Client: My target is a thioredoxin family protein from Desulfobacterales, possibly a single domain of it: MGEPIEAEKPQGLEVKVLGPGCPNCEKLEQMVYQVMETENIIGSVEHVRDLEEIASYGLVGLPALVINGEVKSVGRFPRESQLRDWFEQAAVHGH

My starting design is a 64-residue minibinder: SRRIYIYFIAVDKNGNEFPFFRVEAEEEDAEEVKEETYELARLIARREGLRIVGAEFRYPDDDQ

Where do they meet?

Consultant: The binder's second strand pairs with the target's loop at Val60 and Leu62, reaching toward Arg76 and Phe77. Its helix lies against the target's Cys22, Pro23 and a helical patch from Leu51 to Ala55. All structures and outcomes here are computed, with no measured affinities behind them. Each step is compared with the reference, the best design so far.

Client: What does Glu36→Leu + Ile44→Tyr do to the binder?

Consultant: It is predicted to diminish binding. Leu36 still touches target Cys22, but Tyr44 leaves target Ala55 for Gly58 and Val60, and binder Arg47 also loses Ala55. The ring may be too bulky there.

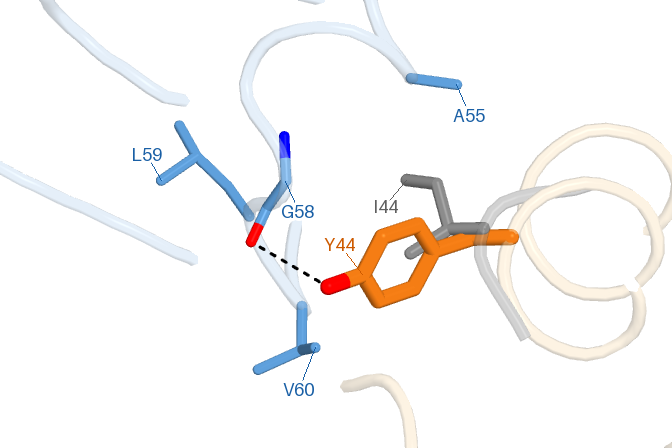
Ile44→Tyr beside target Ala55, Gly58, Leu59 and Val60, with the old side chain gray, the new one orange and the target blue. Dashes in these pictures mark polar contacts in a single prediction; the text counts only contacts that most of the models share.

Client: And Phe21→Ile + Glu39→Val?

Consultant: That scores below the reference. Phe21 spans target Val60, Gly61 and Leu62, whereas Ile21 reaches only Val60. Val39 gains contact with target Leu51, apparently too little to replace the ring's broad coverage.

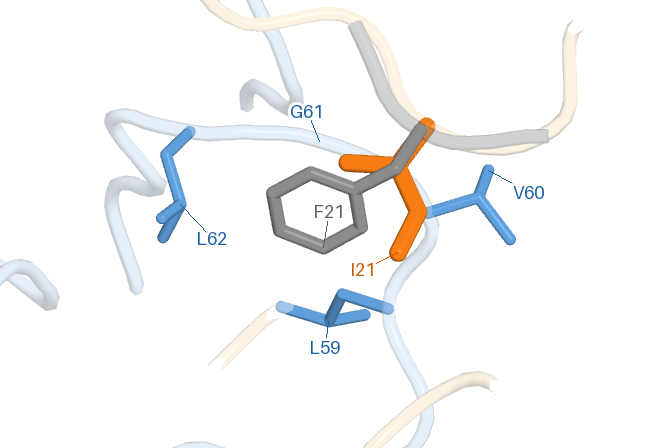
Phe21→Ile with target residues Leu59 through Leu62.

Client: How about Leu40→Met + Arg47→Ile?

Consultant: A predicted loss. Met40 picks up target Pro20 but gives up Ala55, while Ile47 drops the salt bridge to target Glu52 and only grazes Ala55. Either change could be responsible.

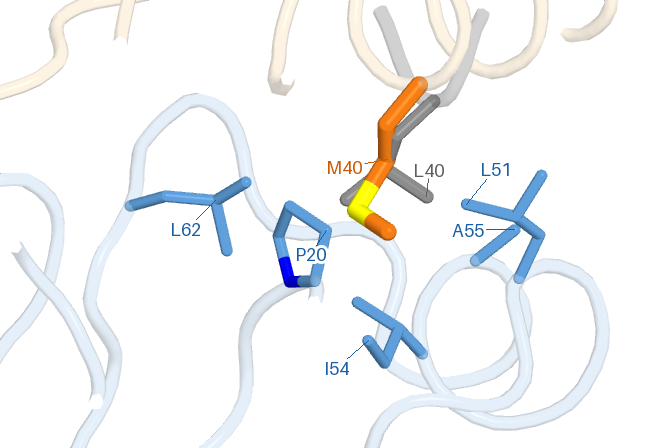
Leu40→Met among target Pro20, Leu51, Ile54, Ala55 and Leu62.

Client: What about Arg3→His + Phe21→Trp?

Consultant: The calculation disfavors it. His3 meets target Phe77, and Trp21 keeps the old ring's contacts while hydrogen-bonding to target Leu59's backbone. However, binder Phe20 loses target Val60, so the larger ring may disturb its neighbor.

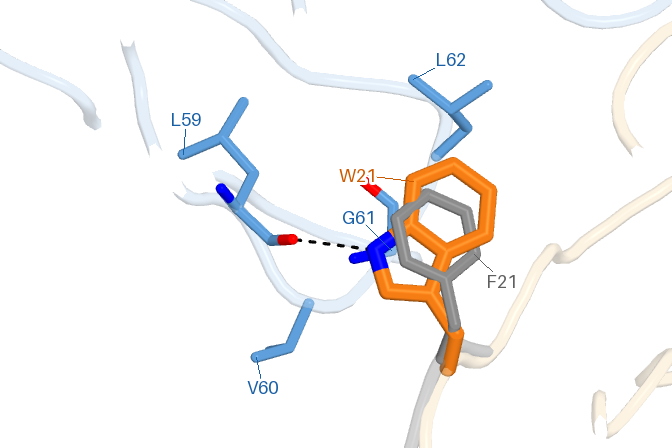
Phe21→Trp against target residues Leu59 through Leu62.

Client: And Ala25→Thr + Leu43→Ile?

Consultant: This is predicted to boost binding and becomes the reference. Thr25 rests against target Asn24, which alanine hardly reached. Ile43 keeps target Leu51 but loses Glu52 and Ala55, while binder Glu39 gains Leu51. The fit may be snugger, though neither change can take sole credit.

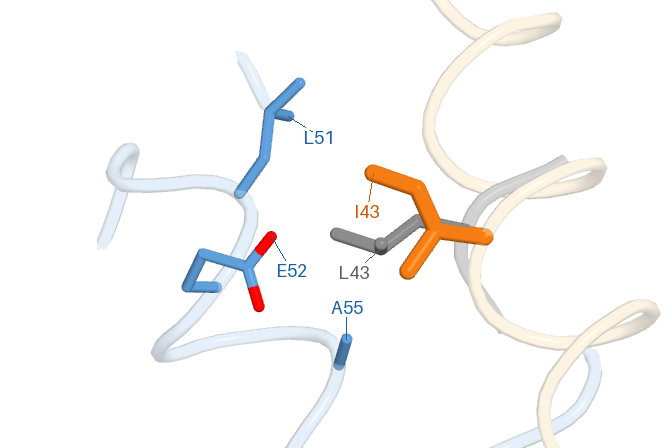
Leu43→Ile beside target Leu51, Glu52 and Ala55.

Client: What happens with Glu24→Trp + Ile44→Trp?

Consultant: A large predicted loss, with no reliable placement of the binder. In the reference, Glu24 hydrogen-bonds through its backbone to target Asn24 and Leu62, and also bonds to Phe77's backbone, while Ile44 touches target Ala55. Tryptophan could crowd either site.

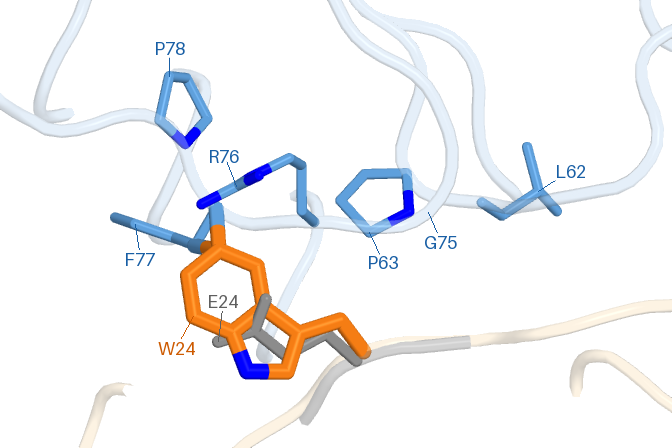
Glu24→Trp near target Leu62, Pro63 and Gly75 through Pro78.

Client: And Arg22→Tyr + Thr25→Val?

Consultant: It scores far below the reference. Tyr22 preserves the strand pairing but trades a hydrogen bond to target Gly75's backbone for one to Val74's. Val25 still touches target Asn24, and binder Thr37 loses target Leu62. These shifts don't readily explain so large a drop.

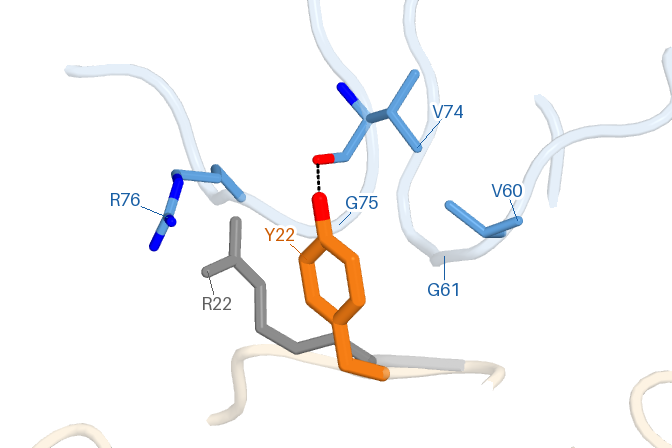
Arg22→Tyr with target Val60, Gly61 and Val74 through Arg76.

Client: How does Phe21→Lys + Glu24→Ser fare?

Consultant: It is strongly disfavored by the calculation, and the binder's position becomes uncertain. Lysine replaces the ring covering target Val60 to Leu62 with a charge, and serine removes the carboxylate near target Phe77's backbone. Both plausibly undermine the strand's hold.

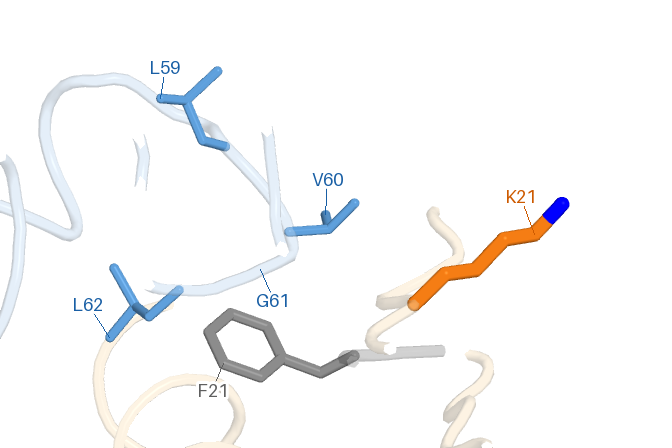
Phe21→Lys beside target residues Leu59 through Leu62.

Client: What about Ile44→Ala + Arg47→Leu?

Consultant: That scores about level, so the reference stays. Ala44 leaves target Ala55 and just brushes Leu59, while Leu47 loses the salt bridge to target Glu52. The bridge therefore seems dispensable, which casts more suspicion on the earlier Met40.

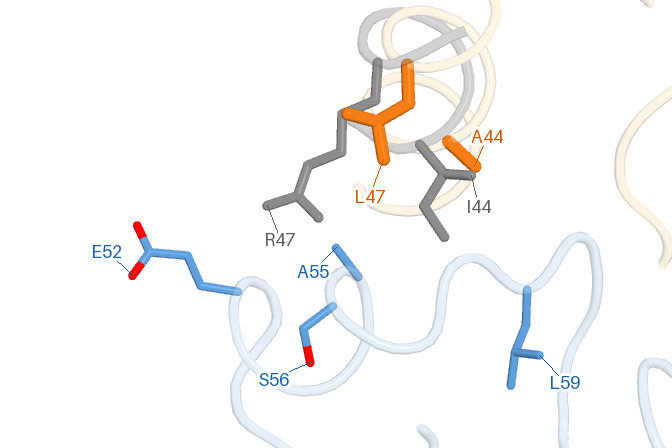
Arg47→Leu and Ile44→Ala near target Glu52, Ala55, Ser56 and Leu59.

Client: And Arg22→Tyr + Pro60→Phe?

Consultant: This is predicted to diminish binding. Tyr22 keeps the strand pairing but loses the bond to target Gly75, and binder position 60 makes no lasting target contact either way. Tyrosine has now appeared in two losing pairs, suggesting it suits position 22 poorly.

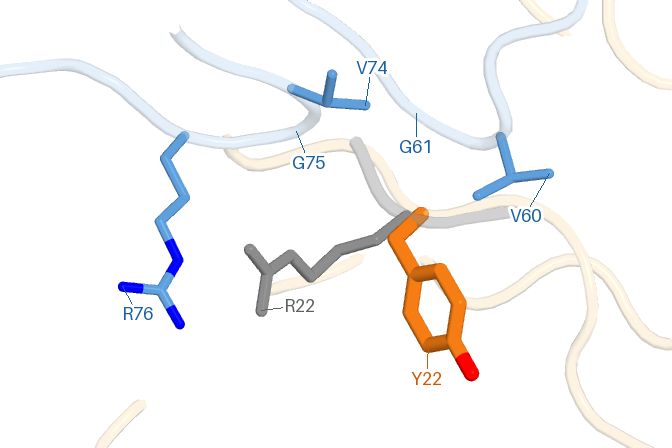
Arg22→Tyr near target Val60, Gly61 and Val74 through Arg76.

Client: What does Ile44→Val + Glu48→Arg give?

Consultant: A predicted gain, and both changes enter the reference. The smaller Val44 retains target Ala55. Where Glu48 had no stable contact, Arg48 donates a hydrogen bond to target Gly58's backbone, a natural role for its long side chain. Binder Arg3 also bonds to target Asn24. These added bonds may explain the gain.

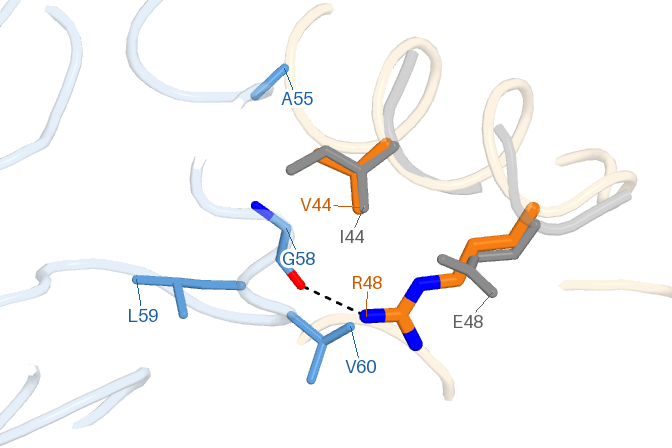
Ile44→Val and Glu48→Arg with target Ala55 and Gly58 through Val60.

Client: And Phe21→Arg + Arg47→Leu?

Consultant: It scores far below the reference. The binder shifts, with Arg21 bonding to target Gly58's backbone and keeping Val60 but abandoning Gly61 and Leu62. Leu47 touches target Ala55 without arginine's hydrogen bond to it. Since Leu47 was tolerated earlier, losing the ring is the likelier cause.

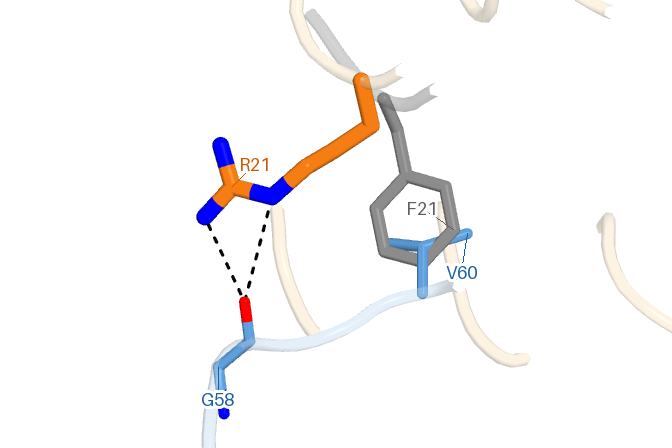
Phe21→Arg near target Gly58 and Val60, with the old binder overlaid on the new pose.

Client: How about Arg22→Lys + Glu36→Leu?

Consultant: The calculation favors it, making it the new reference. Lys22 keeps the strand pairing and gives up the bond to target Gly75, but its positive charge no longer sits close to target Arg76. Leu36 only skims target Pro20 and Cys22, while binder Ile43 gains target Glu52 and Ala55. Less repulsion or a better-seated helix could contribute.

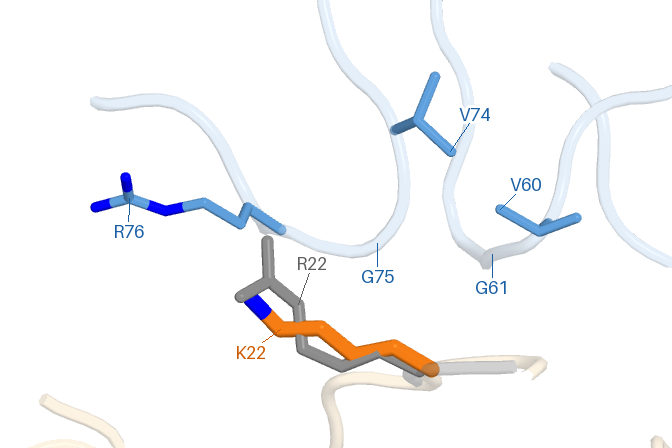
Arg22→Lys beside target Val60, Gly61 and Val74 through Arg76.

Client: And Glu24→Asp + Arg47→Met?

Consultant: There is essentially no predicted change, and the reference stands. Asp24 loses the snug contact with target Phe77 but preserves the hydrogen bonds, so a shorter acid seems sufficient. Met47 keeps target Ala55 without the Glu52 salt bridge, again suggesting that bridge is optional.

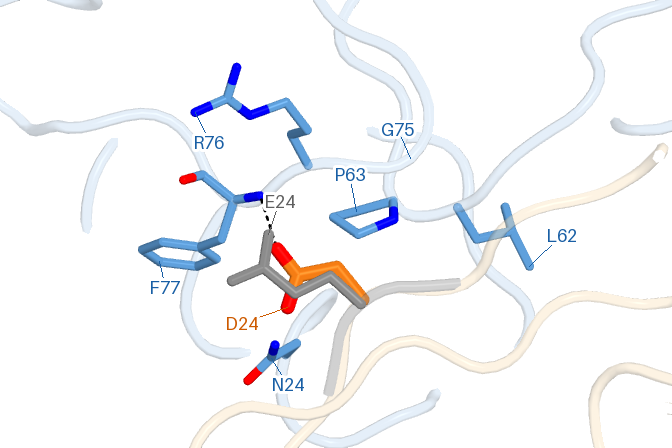
Glu24→Asp among target Asn24, Leu62, Pro63 and Gly75 through Phe77.

Client: What about Phe20→Glu + Phe21→Leu?

Consultant: This is predicted to diminish binding sharply. Glu20 scarcely reaches target Val60, and Leu21 keeps Val60 and Gly61 but loses Leu62. Binder Arg48 also loses its bond to target Gly58. An acid and a smaller hydrophobe probably cover this nonpolar loop less well than the rings.

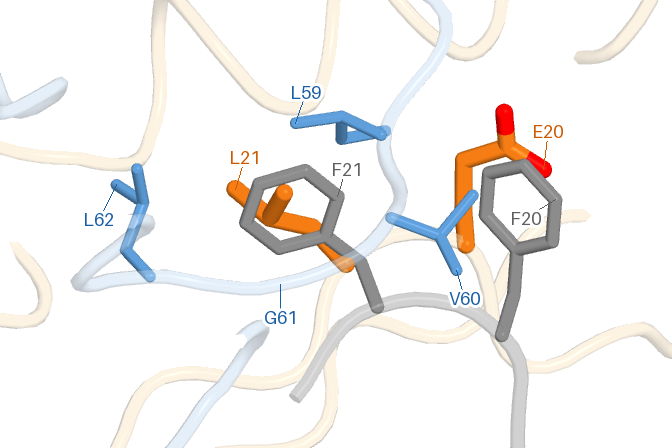
Phe20→Glu and Phe21→Leu against target residues Leu59 through Leu62.

Client: And Val23→Ile + Leu40→Tyr?

Consultant: A large predicted loss. Ile23 retains target Leu62. Tyr40 reaches target Pro20 and bonds to Arg49's backbone but, like Met40, loses Ala55. Binder Ile43 also loses target Glu52 and Ala55, hinting that extra bulk unseats the helix.

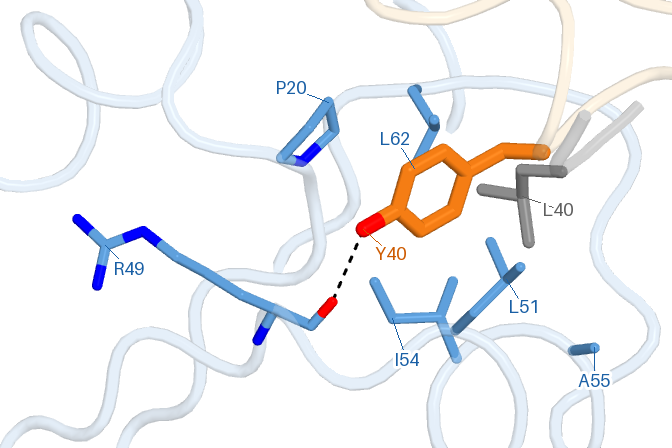
Leu40→Tyr among target Pro20, Arg49, Leu51, Ile54, Ala55 and Leu62.

Client: How does Lys22→Arg + Tyr38→Leu compare?

Consultant: It scores about the same and is not carried forward. Arg22 recovers the bond to target Gly75 along with the like-charge proximity to Arg76, and these may offset each other. Binder position 38 stays clear of the target with either side chain.

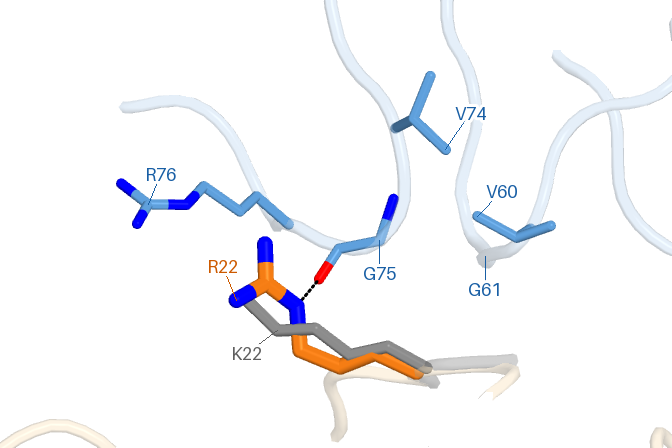
Lys22→Arg with target Val60, Gly61 and Val74 through Arg76.

Client: And Lys22→Arg + Pro60→Val?

Consultant: Again the calculation shows no clear preference, and the reference stays. Arg22 makes the same trade, and binder Val60, like the proline, has no persistent target contact. Lysine and arginine look interchangeable, so the earlier gain may owe more to Leu36, although it is never changed alone and also appears in a losing pair.

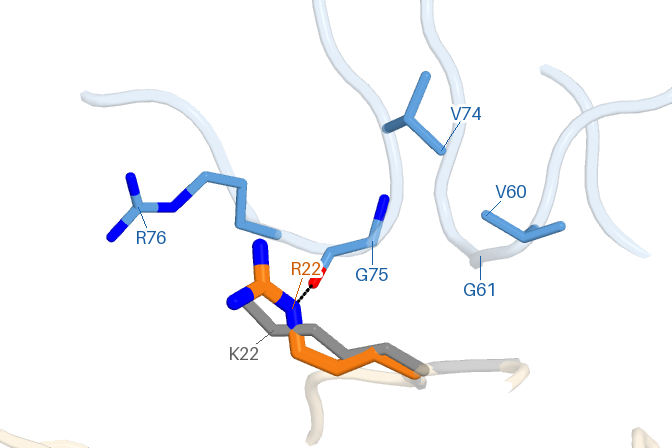
Lys22→Arg near target Val60, Gly61 and Val74 through Arg76.

Client: Which design comes out best overall?

Consultant: The one carrying Arg22→Lys + Ala25→Thr + Glu36→Leu + Leu43→Ile + Ile44→Val + Glu48→Arg. It scores far above the start, with a confidently predicted interface: SRRIYIYFIAVDKNGNEFPFFKVETEEEDAEEVKELTYELARIVARRRGLRIVGAEFRYPDDDQ

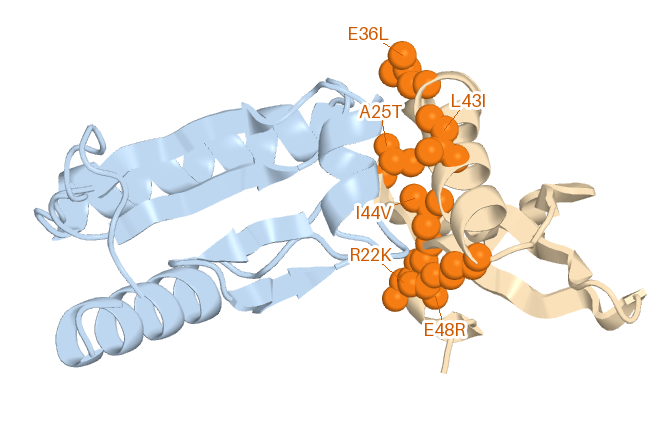
The final complex, with the target pale blue, the binder pale orange and side chains that differ from the start as orange spheres.

Client: So what does this target want from a binder?

Consultant: The predictions favor a strand that pairs with target Val60 and Leu62 through binder positions 22 and 24. They favor Phe20 and especially Phe21 covering that loop, lysine or arginine at 22, and an acid at 24 near target Phe77's backbone.

On the binder's helix, they favor Leu40, Ile43 and Val44 against the target's Leu51-to-Ala55 patch, with Arg48 reaching target Gly58's backbone. Position 47 tolerates leucine or methionine in place of arginine.

Since the changes come in pairs, individual blame remains an inference, but the predictions argue against replacing Phe21, putting a charge at 20 or tyrosine at 22, losing the acid at 24, and adding bulk at 40 or 44.